Designing a nanobody against an NmrA-like family protein

The target is an NmrA-like family protein from Paenibacillaceae, or possibly one domain of it: MIIVTGANGKLGRAVVEQLLDRVPAEQIGVSVRDPNQAQELQGRGVRVRRGDFDDAESLHRAFEGASQVLIVSAGIMGEAGIPHGIRQHQAAIDAAKQAGASQVLYTSHMGSSPTSPFAPMIHHAATEELLQASGMAFTSLRNGYYAASVLMLIG

The starting binder is this nanobody, numbered sequentially along its chain: EVQLVESGGGTVQPGGSLRLSCEVSGTIGRMIYMGWDRQAPGKQRELVATIFSSGTTLYADSVKGRFAISRDKDKNTVYLEMNNLKPEDTAVYYCDVLTLDRRTGEITKSWGQGTQVTVSS

Structure prediction before any mutation:
Amino acid sequence: MIIVTGANGKLGRAVVEQLLDRVPAEQIGVSVRDPNQAQELQGRGVRVRRGDFDDAESLHRAFEGASQVLIVSAGIMGEAGIPHGIRQHQAAIDAAKQAGASQVLYTSHMGSSPTSPFAPMIHHAATEELLQASGMAFTSLRNGYYAASVLMLIG
Amino acid sequence: EVQLVESGGGTVQPGGSLRLSCEVSGTIGRMIYMGWDRQAPGKQRELVATIFSSGTTLYADSVKGRFAISRDKDKNTVYLEMNNLKPEDTAVYYCDVLTLDRRTGEITKSWGQGTQVTVSS
């Protein structure tokens, strides 16, 4: 099963829509903070589960049966948000590893904060360090490159 | 508990150079990155340079080409080579570290007390 996080956001939803054109809906799961905003996807046969990066138990349930996971970056608010954002990504990486995922994709939309472009760059680079340390195969895609994400998930 | 001790600050003329050092000690989990922030009078604290455990480095645009961050893994020390210093570089410089406690999963960012850099004629 392919799991997509952040499917209520622009990038995550675009990935799910493209996957629906290429694979059966029952092979797609979404991990979203508010399942009520993904009811349309559920009506199309997509598995919808609550997954909150601040709730490790929710991520374990949302990632059940994953063969591949797309982690869409959690946003941060400046430098002060970096430790929390990294903790959020560590929780998602741990859940993907515990699910036995063979591949993790990590991607972000447009990366930069309006007030500090440097802090998002640190956040993404630190996330790549965590992925490398996890021992799972991974690919990091920045700037919302959803077409490449879809090809790598189905490939 | 992590302790950070900065040194190497001082007063220099425009165009001068300084080398900051930061020695990190105490209970240290896995280091994710180390770096330098600065805060000038009346301004917000800003990121200057970061070095990751992999050796990857990142710099603020205002210091690229003039500053170089490095670390000595054996001494648990991070350095900032500051060249072609400008009055705008006048600030208190803080060393920081982000660590992951492998036993608890806790991620903590710690700062030192800071060292003053003054660039004036």
């Amino acid at each position: 099963m392919i799991i997509v996080t952040g499917a209520n956001g622009k990038l995550g939803r675009a990935v799910v829509e493209q996957l629906l054109d290429r694979v059966p809906a029952e092979q797609i799961g979404v991990s979203v903070r508010d399942p009520n905003q993904a009811q349309e996807l559920q009506g199309r046969g997509v598995r919808v589960r609550r997954g909150d990066f601040d709730d490790a138990e929710s991520l374990h349930r949302a990632f059940e049966g994953a063969s591949q996971v797309l982690i869409v970056s959690a946003g941060i608010m400046g430098e002060a948000g970096i430790p929390h954002g990294i903790r959020q990504h560590q929780a998602a990486i741990d859940a993907a590893k515990q699910a036995g995922a063979s591949q993790v994709l990590y991607t972000s939309h447009m990366g930069s904060s309006p007030t500090s472009p440097f802090a998002p760059m640190i956040h993404h680079a630190a996330t790549e360090e965590l992925l490398q340390a996890s021992g799972m195969a991974f690919t990091s895609l920045r700037n919302g490159y959803y077409a490449a994400s879809v090809l790598m998930l189905i490939g | 508990e992590v302790q950070l001790v900065e040194s190497g600050g001082g007063t220099v003329q425009p165009g001068g150079s300084l080398r900051l050092s930061c020695e990190v000690s105490g209970t240290i989990g896995r280091m994710i990155y180390m770096g330098w922030d600065r805060q000038a009078p009346g301004k917000q604290r800003e990121l200057v340079a970061t070095i990751f455990s992999s050796g990857t480095t990142l710099y603020a645009d205002s210091v690229k080409g003039r500053f170089a961050i490095s670390r000595d893994k054996d001494k648990n020390t991070v350095y900032l080579e500051m060249n072609n210093l400008k009055p705008e570089d006048t600030a208190v410089y803080y060393c920081d570290v982000l660590t992951l406690d492998r036993r608890t999963g806790e991620i903590t960012k710690s700062w030192g007390q800071g060292t003053q850099v003054t660039v004036s004629s």

Every structure and binding effect here is a computed estimate that only experiments could confirm.

Trial 1. We begin with three replacements in the binder's CDR2 loop: F52Y, L58Y and Y59D. Phe52 rests on the target's Ile122, Ala125, Ala126 and Glu129, Leu58 on its Phe118, Met121 and Ile122, and Tyr59 grazes its Phe118. In the prediction, the trio appears to impair binding. No reliable pose emerges, so we can only suspect that the added hydroxyls and charge suit this largely greasy patch poorly.

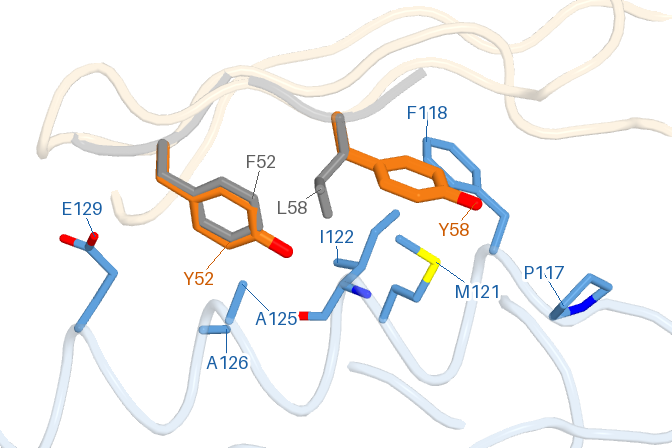
F52Y and L58Y overlaid on the earlier pose near target Phe118, Met121, Ile122 and Glu129, with old side chains gray, new ones orange and target residues blue. The close-ups each come from a single predicted structure, whose polar contacts are dashed; the text counts only contacts that most of the models share.

Trial 2. Now F52Y is paired with L100N in CDR3, where Leu100 only brushes the target's Gln90. When these are introduced into the running best, still our starting design, predicted binding declines sharply. The model cannot place the binder with confidence. Both replacements make a nonpolar side chain more polar, and either could be responsible.

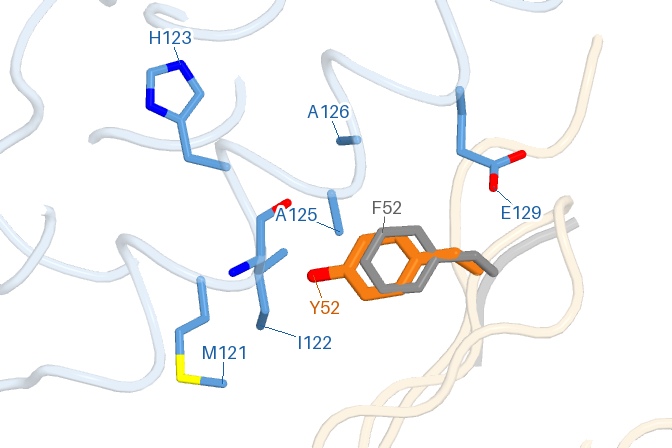
F52Y overlaid on the earlier pose, beside target Ile122, Ala125, Ala126 and Glu129.

Trial 3. Next come R30M in CDR1, S54Y and K109N. Arg30 lightly touches the target's Glu129 and Ala133, Ser54 hydrogen-bonds to that Glu129, and Lys109 lies on the target's Pro83 and forms a salt bridge with its Glu79. Modelled engagement of the target wanes, and the pose is uncertain. Removing two positive charges near glutamates may be costly, though so may the bulky tyrosine.

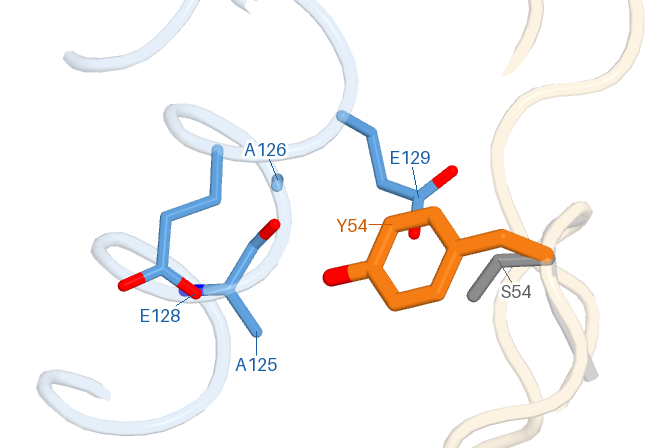
S54Y overlaid on the earlier pose, near target Ala125, Glu128 and Glu129.

Trial 4. Here is a single replacement, Y33N, at a CDR1 tyrosine that leans on the target's Ile82 and Ile122. It appears to impair computed binding. We have no trustworthy pose, but a short, polar asparagine probably cannot cover two isoleucines as an aromatic ring does.

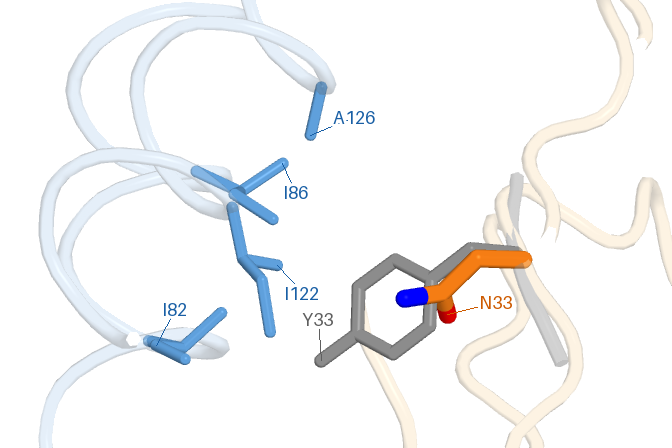
Y33N overlaid on the earlier pose, near target Ile82 and Ile122.

Trial 5. We try F52W and L100Y, putting larger aromatics in place of the ring by the target's Ala125 and Ala126 and the leucine at the edge of its Gln90. When they enter the running best, predicted binding falls steeply. No convincing complex forms. Crowding is plausible, although we cannot say at which position.

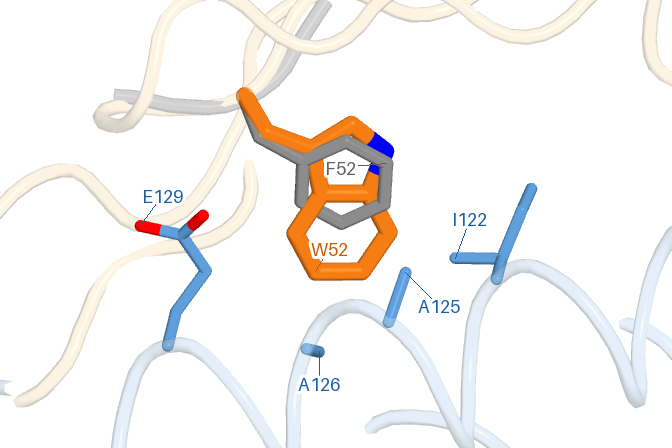
F52W overlaid on the earlier pose, beside target Ile122, Ala125, Ala126 and Glu129.

Trial 6. Y33E and L100D replace the binder's tyrosine on target Ile82 and Ile122 and its leucine near target Gln90. Computed engagement wanes severely, leaving no dependable pose. A carboxylate is expensive to bury against isoleucines, and the target's nearby glutamates may also repel the added negative charge.

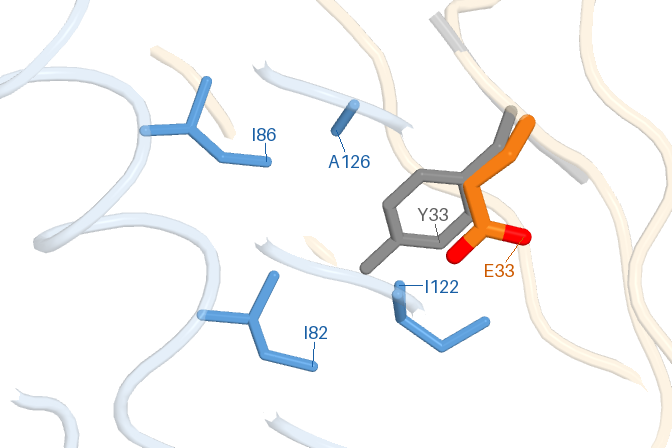
Y33E with target Ile82, Ile86, Ile122 and Ala126.

Trial 7. Consider I32V, F52L and G105S. Ile32 sits on the target's Ala126, Phe52 spans its helix from Ile122 to Glu129, and Gly105 in CDR3 has no steady partner. The combination appears to improve predicted binding, and it becomes the running best. Val32 now meets target Ala125 and Ala126, Leu52 moves to Met121 and Ile122, and Ser105 reaches Gln90. The binder's Ala60 and Leu100 also pick up target Phe118 and Glu129, respectively. Smaller side chains may let the binder settle differently, but we cannot divide the credit.

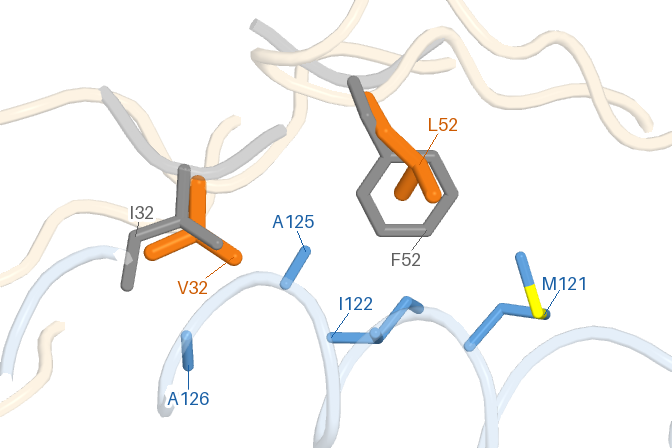
F52L and I32V, with the old binder overlaid on the new pose, near target Met121, Ile122, Ala125 and Ala126.

Trial 8. L58F changes only the leucine that now lies against the target's Phe118 and Met121. When it is introduced into the running best, modelled binding declines drastically. No firm pose is found. Both side chains are hydrophobic, so the likely problem is shape: a broad, rigid ring may not fit where leucine does.

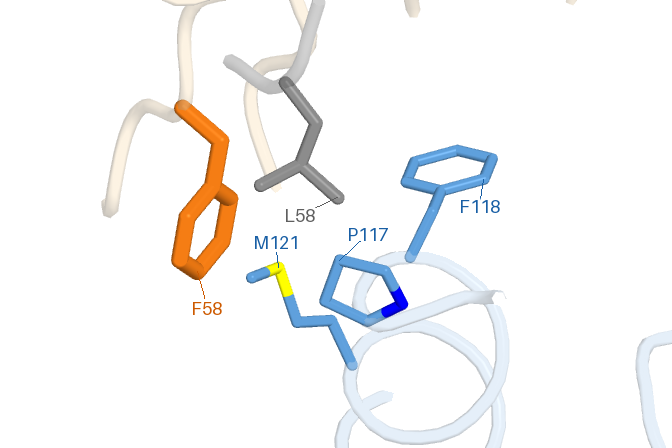
L58F with target Pro117, Phe118 and Met121.

Trial 9. We turn to CDR3 with L100G and I107E. Leu100 currently contacts the target's Glu129 and Leu130, while Ile107 covers its Ile82, Pro83 and Ile86. Predicted engagement by this variant wanes greatly, and its placement is unresolved. Glycine removes one packing side chain and glutamate offers charge to a nonpolar patch, so both could contribute.

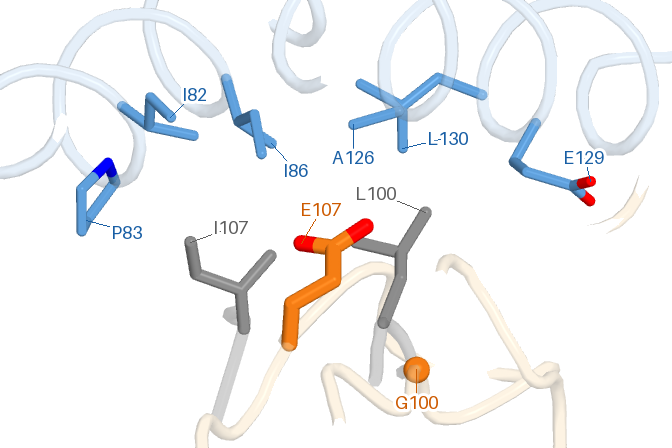
I107E and L100G overlaid on the earlier pose, near target Ile82, Pro83, Ile86, Glu129 and Leu130.

Trial 10. Take S53Y and Y59N. Ser53 hydrogen-bonds to the target's Glu129, and Tyr59 skims its Pro117 and Phe118. The pair appears to impair binding in the model. Tyr53 hardly reaches the glutamate, Asn59 only grazes the phenylalanine, and the binder's Leu52 leaves target Ile122. The lost hydrogen bond and packing may explain the decline.

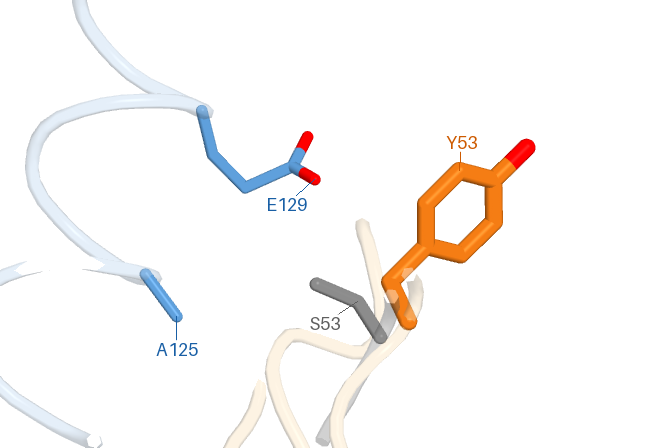
S53Y with target Ala125 and Glu129.

Trial 11. Now we have V32W, Y59H and L100W. Val32 rests on the target's Ala125 and Ala126, Tyr59 skirts its Pro117 and Phe118, and Leu100 meets its Glu129 and Leu130. When all three are introduced, predicted binding declines. Yet Trp32 spreads over target Ile86, Ala126 and Leu130 and hydrogen-bonds to Glu129, while Trp100 touches Leu130 and Ala133 and hydrogen-bonds to Gln90. His59 stays peripheral. The binder's Arg30 and Leu52 lose their packing on target Glu129 and Met121, but the contacts do not clearly explain the result.

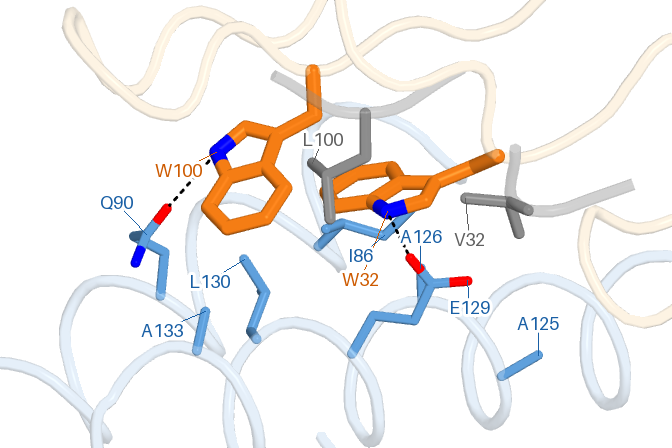
V32W and L100W with target Ile86, Gln90, Ala126, Glu129, Leu130 and Ala133.

Trial 12. S53R and S54R replace the serine bonded to the target's Glu129 and its neighbor, which now just brushes the target's Arg142. Computed engagement intensifies, and we carry both forward. Arg53 forms a salt bridge with target Glu129, while Arg54 lies at the fringe of Glu128. The binder's Thr56 gains a hydrogen bond to target Arg142 and its Arg102 meets Glu129, although Leu52 and Leu100 give up some packing. Positive charge probably complements this acidic stretch of helix.

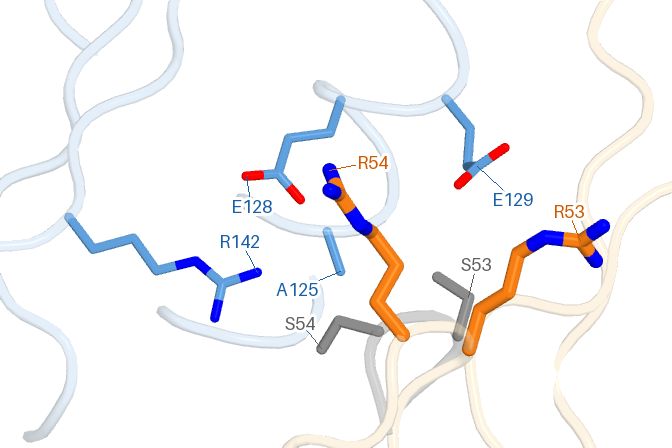
S53R and S54R with target Glu128, Glu129 and Arg142.

Trial 13. Next are L58I and L100R, at the leucine on target Phe118 and Met121 and the leucine now on target Ala126 and Leu130. They appear to impair predicted binding. The pose shifts: Ile58 adds target Ile122, but Arg100 makes only glancing contact with Gln90 and Leu130. The binder's Arg30 loses its links to target Glu129 and Gln132, and its Asp37 comes close to the like-charged Glu79. Those costs may outweigh the new packing.

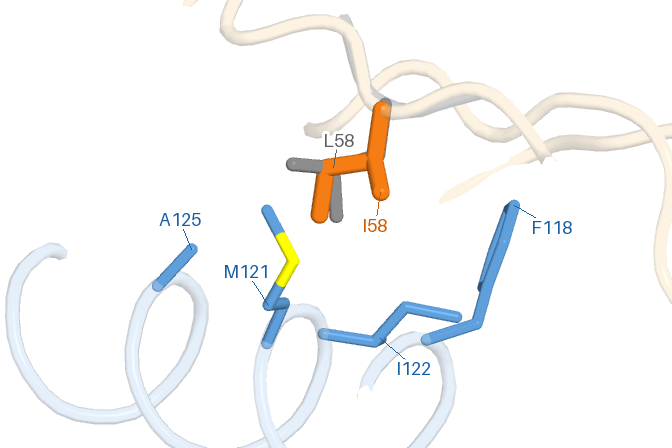
L58I, with the old binder overlaid on the new pose, near target Phe118, Met121 and Ile122.

Trial 14. L58Y and L100G address the same two leucines, one against target Phe118 and Met121, the other against Ala126 and Leu130. When they go into the running best, modelled binding drops heavily, with no credible pose. This fits the idea that a ring crowds position 58, though the missing side chain at 100 could matter as much.

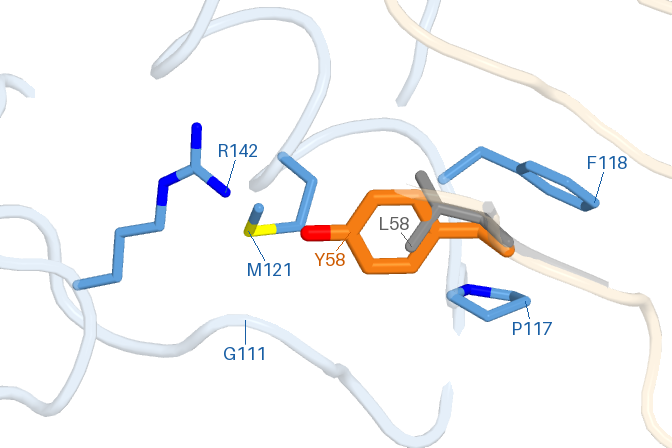
L58Y overlaid on the earlier pose, near target Pro117, Phe118 and Met121.

Trial 15. R30L stands alone. In the running best, Arg30 lies along the target's Glu129, forms a salt bridge with it and hydrogen-bonds to the target's Gln132. Predicted engagement wanes dramatically. Leu30 still touches the glutamate but can make neither polar bond, and the binder's Val32, Leu52 and Thr56 lose contacts too. The arginine's charged tip seems to steady the wider interface.

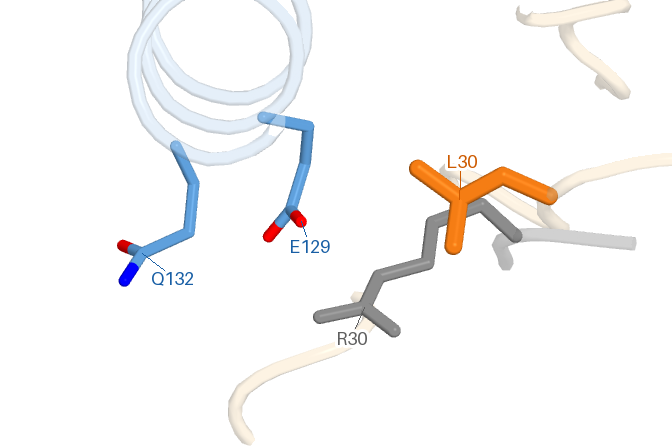
R30L with target Glu129 and Gln132.

Trial 16. V32L and S105G alter the valine on target Ala125 and Ala126 and the serine that now hydrogen-bonds to target Gln90. They appear to impair computed binding severely, and no pose can be trusted. Leucine may be awkward against the alanines, and glycine gives up the hydroxyl and may loosen the loop. We cannot separate these effects.

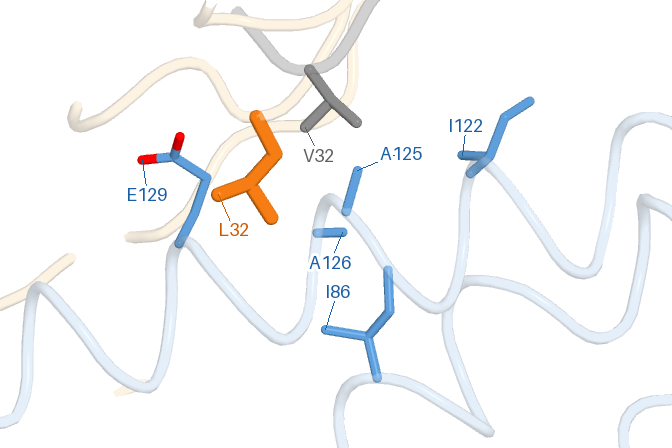
V32L overlaid on the earlier pose, near target Ala125, Ala126 and Glu129.

Trial 17. L52F restores the original residue where Leu52 now packs against just the target's Met121. When it is introduced into the running best, predicted binding improves, and we keep it. The ring lies across target Ile122, Ala125, Ala126 and Glu129. That broad contact apparently outweighs losing the binder's Arg53 salt bridge, Thr56 hydrogen bond and some Arg30 packing. It also suggests that the gain in trial 7 owes more to the other two replacements.

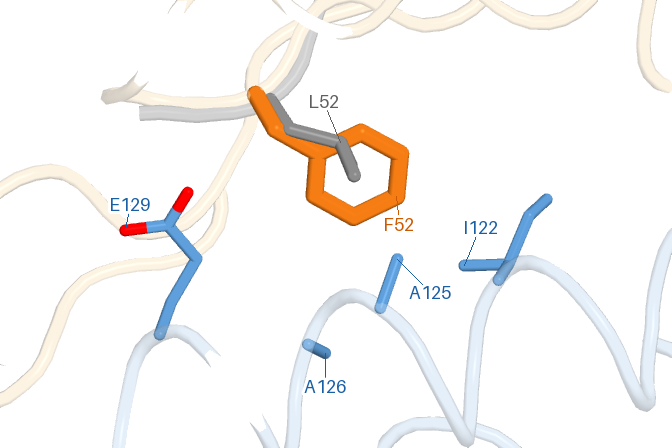
L52F, with the old binder overlaid on the new pose, near target Ile122, Ala125, Ala126 and Glu129.

Trial 18. Y33Q and Y59S replace two tyrosines, the first on the target's Ile122 and Ala126, the second barely reaching its Phe118. Modelled engagement wanes. Gln33 keeps only the isoleucine, and Ser59 remains marginal. Although the binder's Arg30 and Leu58 gain packing, losing the ring at 33 is the likelier cause, in line with trial 4.

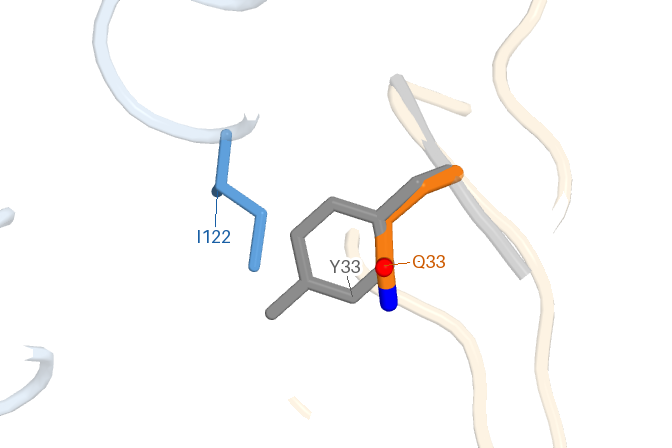
Y33Q, with the old binder overlaid on the new pose, beside target Ile122.

The best design overall comes from trial 17 and carries I32V, S53R, S54R and G105S. It is predicted to bind far better than the start, with a confidently modelled interface: EVQLVESGGGTVQPGGSLRLSCEVSGTIGRMVYMGWDRQAPGKQRELVATIFRRGTTLYADSVKGRFAISRDKDKNTVYLEMNNLKPEDTAVYYCDVLTLDRRTSEITKSWGQGTQVTVSS

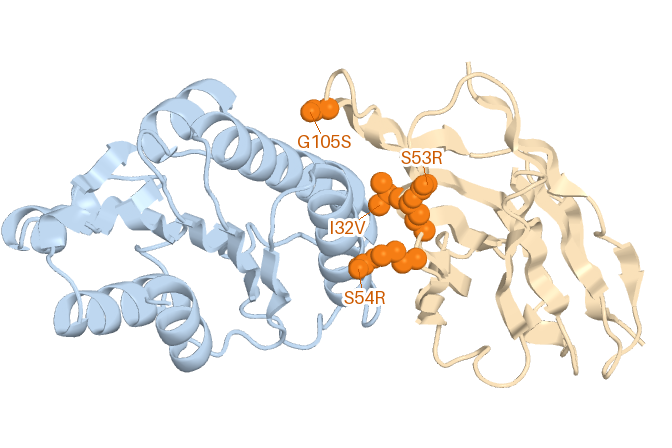
The final complex, with the target pale blue, the binder pale orange and side chains that differ from the start as orange spheres.

So what does this target want? The predictions favor a close-fitting hydrophobic center on its helices. The binder's Phe52 and Tyr33 cover target Ile122 and Ala126, with a compact Val32 alongside. Leu58, helped by framework Leu47 and Ala60, covers target Phe118, while Leu98 and Ile107 meet Ile86 and Leu100 meets Leu130.

Around that center, the predictions favor positive charge near the target's Glu129, with arginine at binder positions 30, 53 and 54. Their partners vary with the pose: in the final model, Arg54 makes the salt bridge and Arg30 rests on target Ala133. They also favor a small polar residue at 105, where serine touches target Gln90 and hydrogen-bonds to Asp94.

The clearest things to avoid, each tested alone, are asparagine at binder position 33, phenylalanine at 58 and leucine at 30. Tyrosine or tryptophan at 52, leucine or tryptophan at 32, acidic residues facing the hydrophobic patches and every replacement tried at 100 also accompany weaker predicted binding, though only in combinations. In these models, a side chain that fits is worth more than one that simply touches more of the target.